Interviewer: The target is an HTH gntR-type domain-containing protein from the Terrabacteria group: MLDDSKPLFVAVAEQIEDGILDGSYPEDAAVPSTNELAAFLRINPATAGKGLGLLVDAGVLIKRRGIGMFVAPGARAALRERRKLAFEDQFIAPLLREAAALGISPAELANMITKEVAR

The starting design is a 90-residue minibinder: PSAALGPLALMAEWHVRQFLEQLASAGKSGLTEEEIEEFRERFKRFLRRYRRIRAYLGDDDDEITEETIEEVADDAMRLLEAALRARRRA

A model of the two together, with the target as the first chain:
């Protein structure tokens, strides 16, 4: 059974974002075109285009007419900051809810985090 | 690269070309061993993300093992080396 956690075009957008964050796509560098991305991922070009469109709409990519799409100036820093703002809701809050459900105290949780960091 | 690895070969060619364009844009004539290894590791991370997308689509990811990723990364490195040699001769 397929995982239904998010729409495919969102996963496509995240593929590009991860590349921006890890330096695969530096600022001002081209990213794959709609058709290239569709061929790489073996997906419908409309889906690839929708994923790239999310990033253009968010200002992460800039479309240069007749040339392609490029990582916007400041995109990596802005993306990192956006991901940090969402971090509490996406990771911390669920962690705290699960810890409470399992009876893990705040002190025990902090200790678990410190131990994991030291590994 | 085989027909079963077609998309992987296309990805390798695209990433090598993009990296060479970045090098030219920066006015660099060559790469350090650290820069070459960094490119290799970034490309492997891209392949692992690609594998995750294929798994998300329900495709069998047995064809995209860590060994396959290393092989495709080696192919990309051969393409990069060949392209760098060609630039020095031009």
């Amino acid at each position: 059974m397929l995982d239904d956690s998010k729409p495919l075009f969102v996963a496509v957008a995240e593929q590009i974002e991860d590349g921006i964050l890890d330096g695969s796509y530096p600022e001002d560098a081209a990213v794959p075109s709609t058709n290239e991305l569709a061929a790489f991922l073996r997906i419908n070009p409309a889906t690839a285009g929708k994923g790239l469109g999310l990033l253009v709409d968010a200002g992460v990519l800039i479309k240069r007419r007749g040339i392609g799409m490029f990582v916007a100036p400041g995109a990596r820093a802005a993306l990192r900051e956006r991901r940090k703002l969402a971090f509490e809701d996406q990771f911390i809050a669920p962690l705290l809810r699960e810890a409470a459900a399992l009876g893990i105290s705040p002190a025990e949780l902090a200790n678990m985090i410190t131990k994991e960091v030291a590994r | 690269p085989s027909a079963a690895l077609g998309p992987l070969a296309l990805m390798a060619e695209w990433h090598v070309r993009q990296f060479l364009e970045q090098l030219a844009s920066a006015g660099k004539s060559g790469l350090t061993e650290e820069e070459i290894e960094e490119f290799r590791e970034r490309f492997k991370r891209f392949l692992r993300r690609y594998r995750r997308i294929r798994a998300y689509l329900g495709d069998d990811d047995d064809e995209i093992t860590e060994e396959t990723i290393e092989e495709v990364a080696d192919d990309a490195m051969r393409l990069l080396e060949a392209a760098l040699r060609a630039r020095r001769r031009a």

Where do they meet?

Designer: Binder helix 1 lies across the target's Tyr25, Pro32, Glu36 and Phe40. Helix 2 runs past the target's acidic Asp18 and Asp22 toward its nonpolar Leu8, Ala11 and Leu41. All structures and changes in binding here are computed, not measured. Each mutant is compared with the parent, the best design so far.

Interviewer: What happens with R42P+R49K? Binder Arg42 hydrogen-bonds to the backbone of target Gly23, while Arg49 rests on target Asp18 and forms a salt bridge with Asp22.

Designer: It is predicted to bind far worse, and no reliable bound arrangement emerges. Lysine keeps the charge, so proline distorting helix 2 is a plausible cause, but the edits aren't separated.

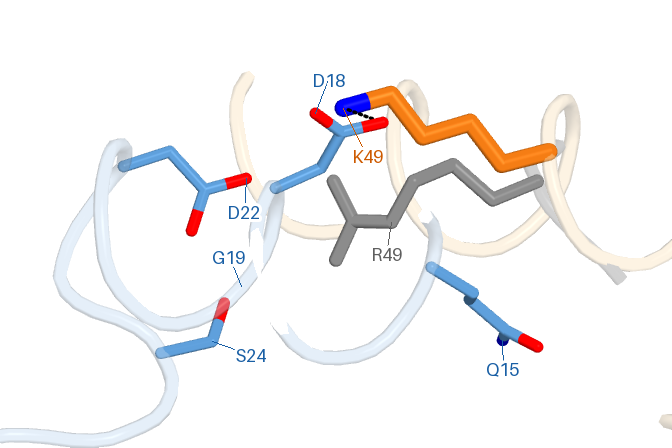
R49K near target Asp18 and Asp22, with the old side chain gray, the new one orange and target residues blue. Dashes in these pictures mark polar contacts in a single prediction; the text goes by what most predictions agree on, which may be fewer bonds.

Interviewer: And R49M+R54F? Besides Arg49, this replaces binder Arg54, which hydrogen-bonds to the backbone of target Leu41 and lies against the like-charged target Arg42.

Designer: A large predicted loss, again with the binder's placement uncertain. Removing both polar anchors may be too much, though there are no dependable contacts to explain it.

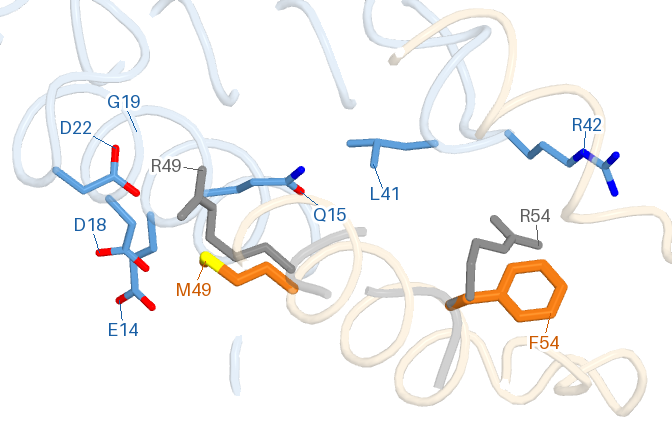
R49M+R54F with target Asp18, Asp22, Leu41 and Arg42.

Interviewer: Suppose R54F comes with another edit, as H15M+R54F. Binder His15 only grazes target Tyr25.

Designer: That is predicted to be deleterious. Phe54 rests on target Leu41, but Met15 finds no lasting contact. Despite new contacts elsewhere, binder Gln18 loses its hydrogen bond to the backbone of target Ala30, and Gln22 leaves target Pro26. Either edit might shift helix 1.

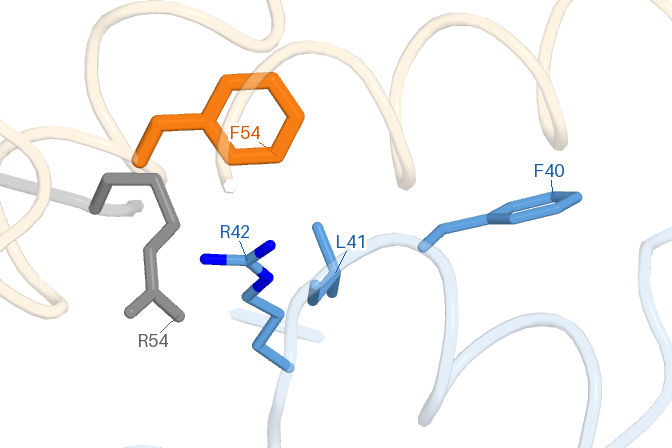
R54F beside target Phe40, Leu41 and Arg42.

Interviewer: What about R89A? Binder Arg89 sits in the tail, with no regular target contact.

Designer: It is predicted to be neutral. Alanine stays clear of the target too, so the interface probably has little use for this side chain.

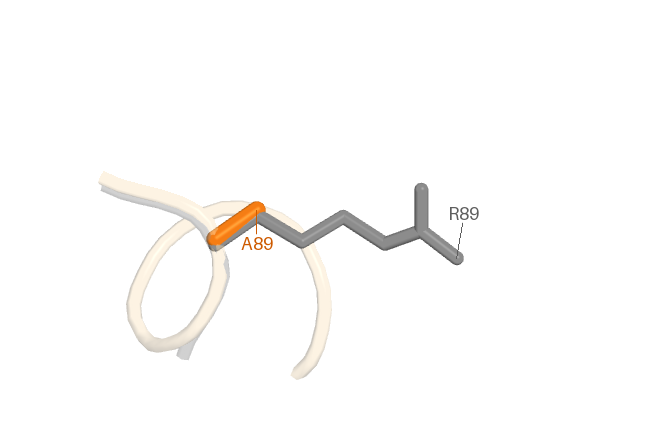
R89A, with no target residue close enough to draw.

Interviewer: R42N+R54D replaces the binder arginines that bond to the backbone at target Gly23 and Leu41. How does it fare?

Designer: By the model, it is less likely to bind. Asp54 forms a salt bridge with target Arg42, but Asn42 merely brushes target Ser24. Both original backbone bonds go, as does binder Gln18's bond to target Ala30. The charge pair and new hydrogen bonds elsewhere apparently don't compensate.

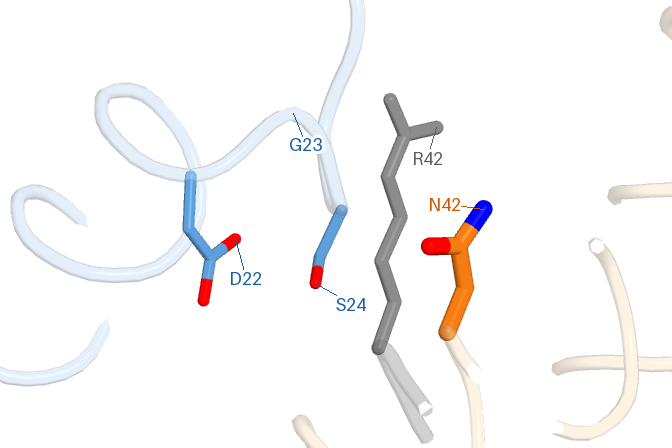
R42N near target Asp22, Gly23 and Ser24.

Interviewer: In helix 2, binder Ile53 sits against target Ala11 and Leu41. What does I53F do?

Designer: It is predicted to be beneficial and becomes the parent. Phe53 keeps those neighbours and reaches target Leu8, Val12, Gln15 and Ile43. The larger ring probably fills a mostly hydrophobic hollow that isoleucine leaves partly empty.

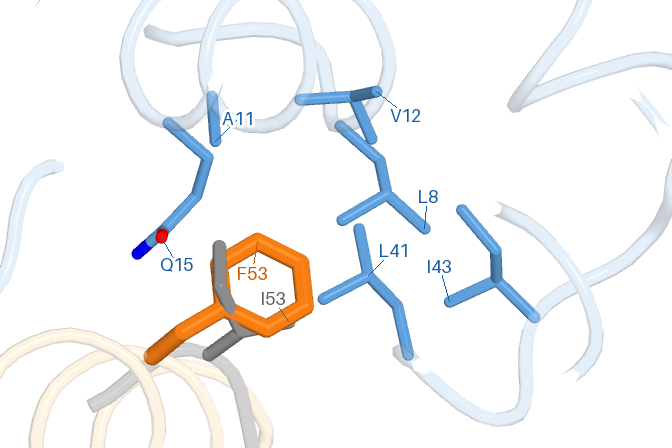
I53F among target Leu8, Ala11, Val12, Gln15, Leu41 and Ile43.

Interviewer: On that parent, what about R54M? Binder Arg54 still bonds to target Leu41's backbone, close to target Arg42.

Designer: Predicted binding is about unchanged, so the parent stays. Met54 only skims those residues, and binder Phe53 slips off target Leu8. Relief from charge repulsion may offset the lost hydrogen bond.

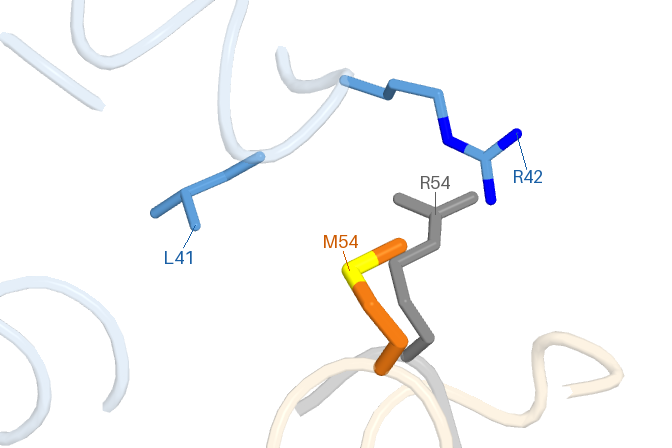
R54M beside target Leu41 and Arg42.

Interviewer: Consider W14M+L57T. Binder Trp14 lies against target Tyr25, Ala30, Val31, Pro32 and Phe40 and hydrogen-bonds to Glu36. Binder Leu57 touches target Leu8.

Designer: This is predicted to destabilize the complex greatly. Met14 hardly reaches target Glu36, and Thr57 just brushes target Leu2 and Leu8. Methionine has neither tryptophan's broad face nor its ring NH, which is probably the main cost, though threonine may contribute.

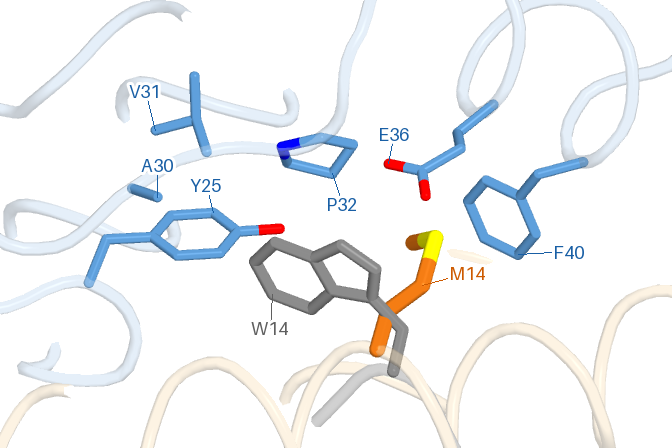
W14M with target Tyr25, Ala30, Val31, Pro32, Glu36 and Phe40.

Interviewer: And H15I alone? Binder His15 makes only glancing contact with target Ser24 and Tyr25.

Designer: It is predicted to bind worse. Ile15 has no persistent contact, binder Gln18 loses its bond to target Ala30, and Gln22 leaves target Ala29. The Gln18 bond also disappears in the Met15 mutant, so histidine may help seat this stretch of helix.

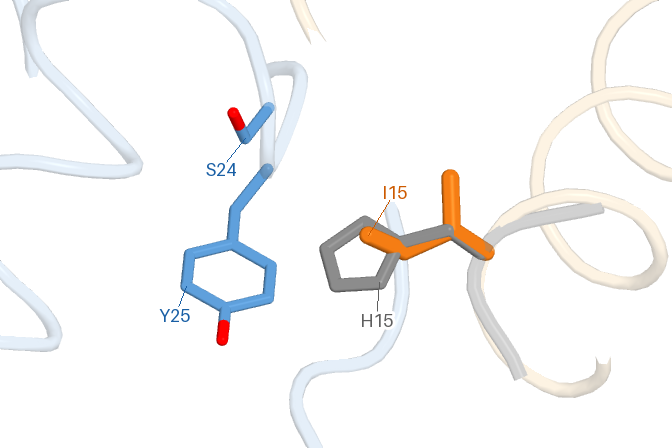
H15I near target Ser24 and Tyr25.

Interviewer: How about R45F+R49S? In this parent, binder Arg45 scarcely meets target Asp22. Arg49 bridges to Asp22, rests on Asp18 and bonds through its backbone to target Gln15.

Designer: A predicted gain, and both edits carry forward. Phe45 lies against target Asp22, and Ser49 hydrogen-bonds to Asp18. Binder Phe46 now settles on target Gly19 and Tyr25, and Tyr56 regains target Leu8. Replacing the long arginines may let helix 2 fit more snugly, outweighing the lost salt bridge.

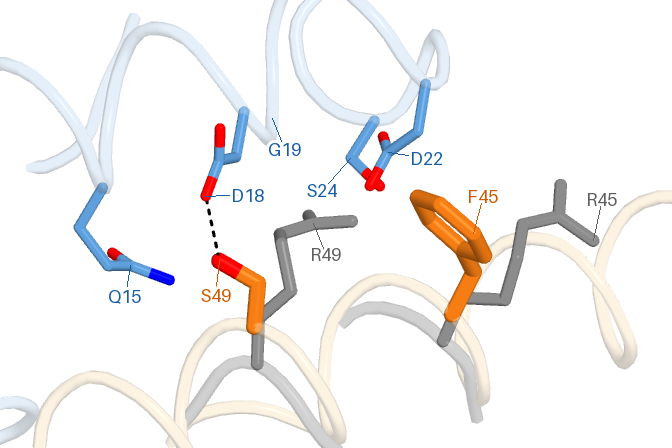
R45F+R49S facing target Gln15, Asp18, Gly19, Asp22 and Ser24.

Interviewer: What comes of P7L+A55V? Binder Pro7, early in helix 1, rests on target Phe40 and Arg42, while Ala55 grazes target Leu2.

Designer: The pair is predicted to be deleterious. Leu7 keeps only target Arg42, and Val55 makes no regular contact. Binder Arg42 gains hydrogen bonds, but Leu10 leaves target Phe40 and Gln22 leaves target Pro26. Helix 1 may sit less well without proline, though valine's share is unknown.

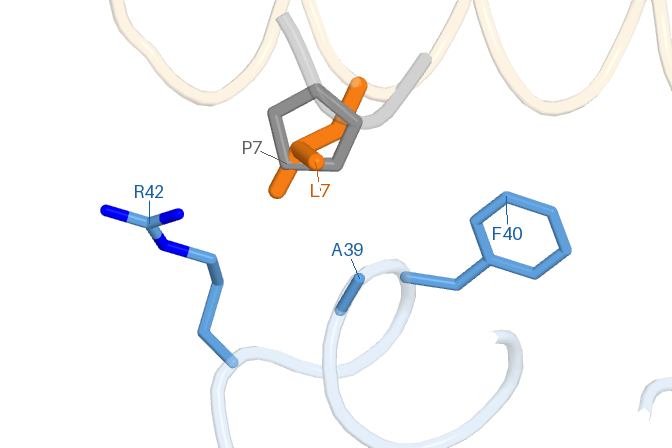
P7L beside target Ala39, Phe40 and Arg42.

Interviewer: Take F45H+L57I. Binder Phe45 lies against target Asp22, and Leu57 against target Leu8.

Designer: This mutant is predicted to bind better and takes over as the parent. His45 hydrogen-bonds to target Asp22, and binder Phe46 adds target Ser24. Ile57 only brushes target Leu8, and binder Arg52 loses a salt bridge to target Asp18. A polar ring plausibly suits a carboxylate better than phenylalanine does, but neither edit is isolated.

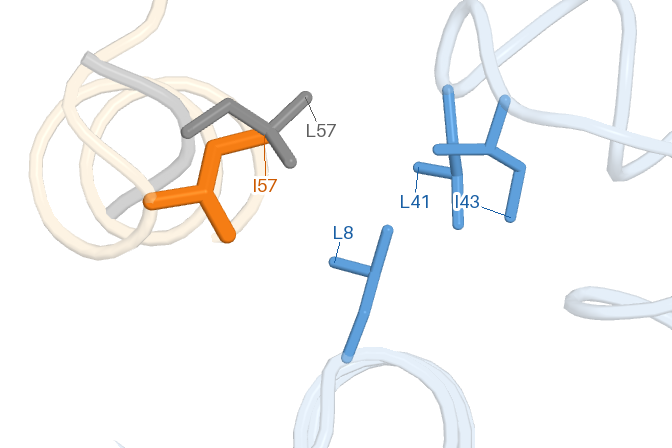
L57I near target Leu8, Leu41 and Ile43.

Interviewer: What of P7V+S49R? Binder Pro7 touches target Phe40 and Arg42, and Ser49 hydrogen-bonds to target Asp18.

Designer: The model makes it less likely to bind. Val7 keeps proline's partners, and Arg49 restores the salt bridge to target Asp22. However, binder His45 loses its bond to Asp22, Phe46 leaves target Gly19, and Leu10 leaves target Phe40. Arginine may crowd its neighbours while valine unsettles helix 1.

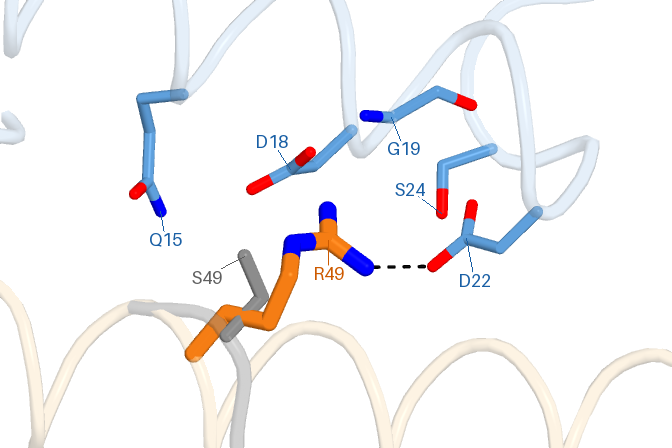
S49R near target Asp18, Gly19, Asp22 and Ser24.

Interviewer: And Q22A+S49R, where the same serine is replaced along with binder Gln22, which rests on target Pro26?

Designer: The predicted loss is large. Arg49 again bridges to target Asp22, and binder Phe46 again leaves target Gly19. Ala22 has no lasting contact, and binder His15 comes off target Tyr25. Alanine is probably too short to reach the target's loop, so both helices may lose support.

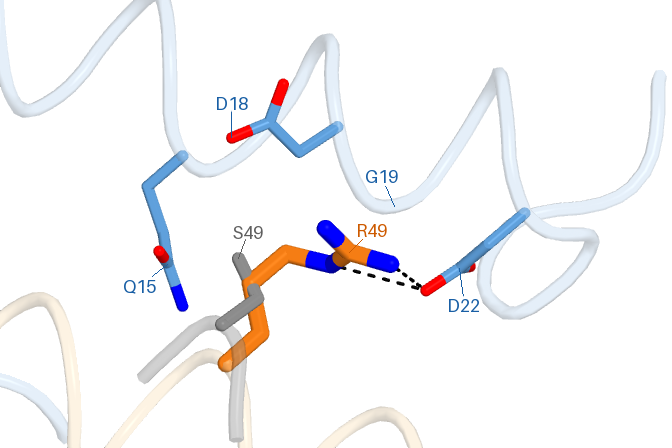
S49R with target Gln15, Asp18, Gly19 and Asp22.

Interviewer: What does R17H+F46I do? Binder Arg17 forms a salt bridge with target Glu36, and Phe46 covers target Gly19, Ser24 and Tyr25.

Designer: It is predicted to destabilize the complex. His17 loses hold of the target, and Ile46 retains only target Ser24. Binder Gln18 and His45 lose their hydrogen bonds too. Histidine likely lacks the reach and charge for Glu36, and isoleucine the flat face to cover Gly19. Either could account for the result.

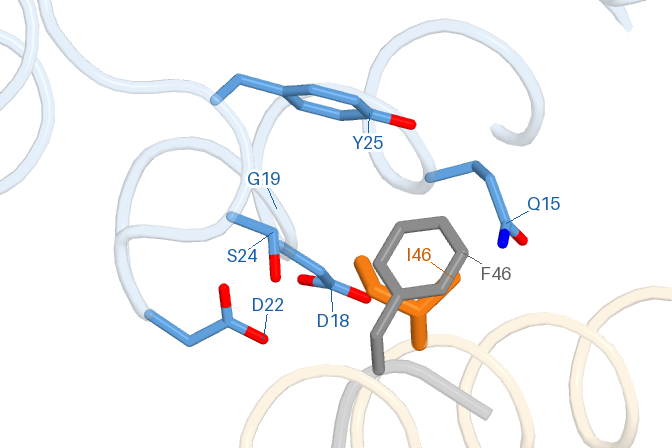
F46I near target Gly19, Ser24 and Tyr25.

Interviewer: What about P7R by itself, at the binder proline touching target Phe40 and Arg42?

Designer: It is predicted to bind worse. Binder Arg7 loses target Phe40 and puts a positive charge against target Arg42, which probably repels it. Binder Leu10 also leaves Phe40, as with leucine and valine at position 7, suggesting that proline helps position this end of the helix.

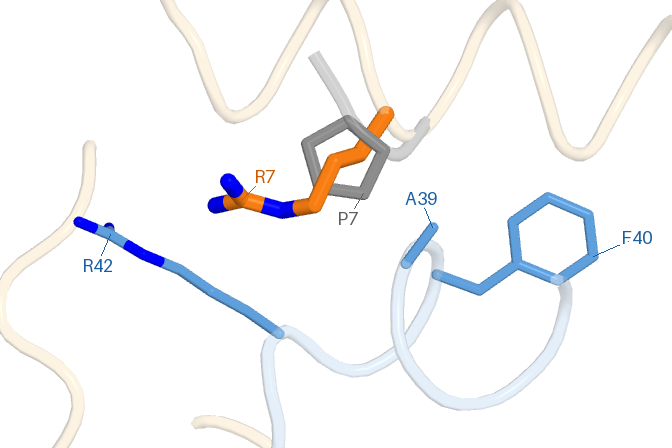
P7R beside target Ala39, Phe40 and Arg42.

Interviewer: And I64P? Binder Ile64 is in a loop and has no sustained contact with the target.

Designer: That brings a predicted loss, although Pro64 also stays off the target. Binder Trp14 and Gln18 lose target Ala30 and Phe46 loses target Ser24, while Arg52 and Tyr56 regain contacts. No direct contact explains it, but proline may alter the loop and shift the helices.

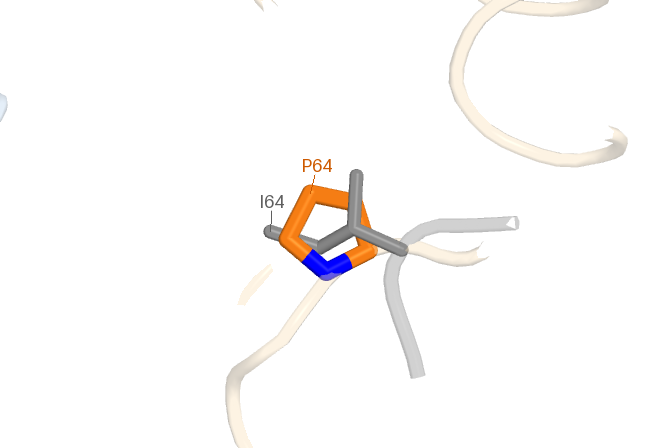
I64P, with no target residue near enough to draw.

Interviewer: Which design comes out best overall?

Designer: The one carrying R45H+R49S+I53F+L57I. It is predicted to bind far better than the start, with a confidently modelled interface: PSAALGPLALMAEWHVRQFLEQLASAGKSGLTEEEIEEFRERFKHFLRSYRRFRAYIGDDDDEITEETIEEVADDAMRLLEAALRARRRA

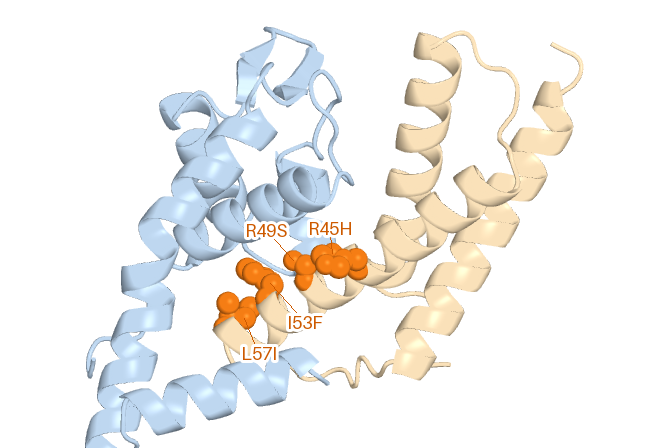
The final complex, with the target pale blue, the binder pale orange and side chains that differ from the start as orange spheres.

Interviewer: So what does this target want from a binder?

Designer: The predictions favor aromatic side chains on its nonpolar patches. Binder Phe53 fills the hollow around target Ala11, Val12 and Leu41, the one gain traceable to a single edit. Trp14 spans target Tyr25, Pro32 and Phe40, while Phe46 covers target Gly19 and Tyr25. Binder Leu10, Met11 and Tyr50 add packing around target Phe40.

Polar partners complete the fit. Binder His45 and Ser49 hydrogen-bond to target Asp22 and Asp18, Arg17 pairs with target Glu36, Gln18 bonds to target Ala30's backbone, and Gln22 reaches target Pro26. Much of that evidence comes from paired edits, so individual contributions are uncertain.

The predictions also favor keeping binder Pro7 and His15, while Arg54 tolerates methionine and Arg89 alanine. They disfavor a positive charge at binder position 7, proline at 64, and the mutants that shrink Trp14 or Phe46. An added salt bridge is no guarantee either: the mutants returning arginine to position 49 are predicted to bind worse despite forming one.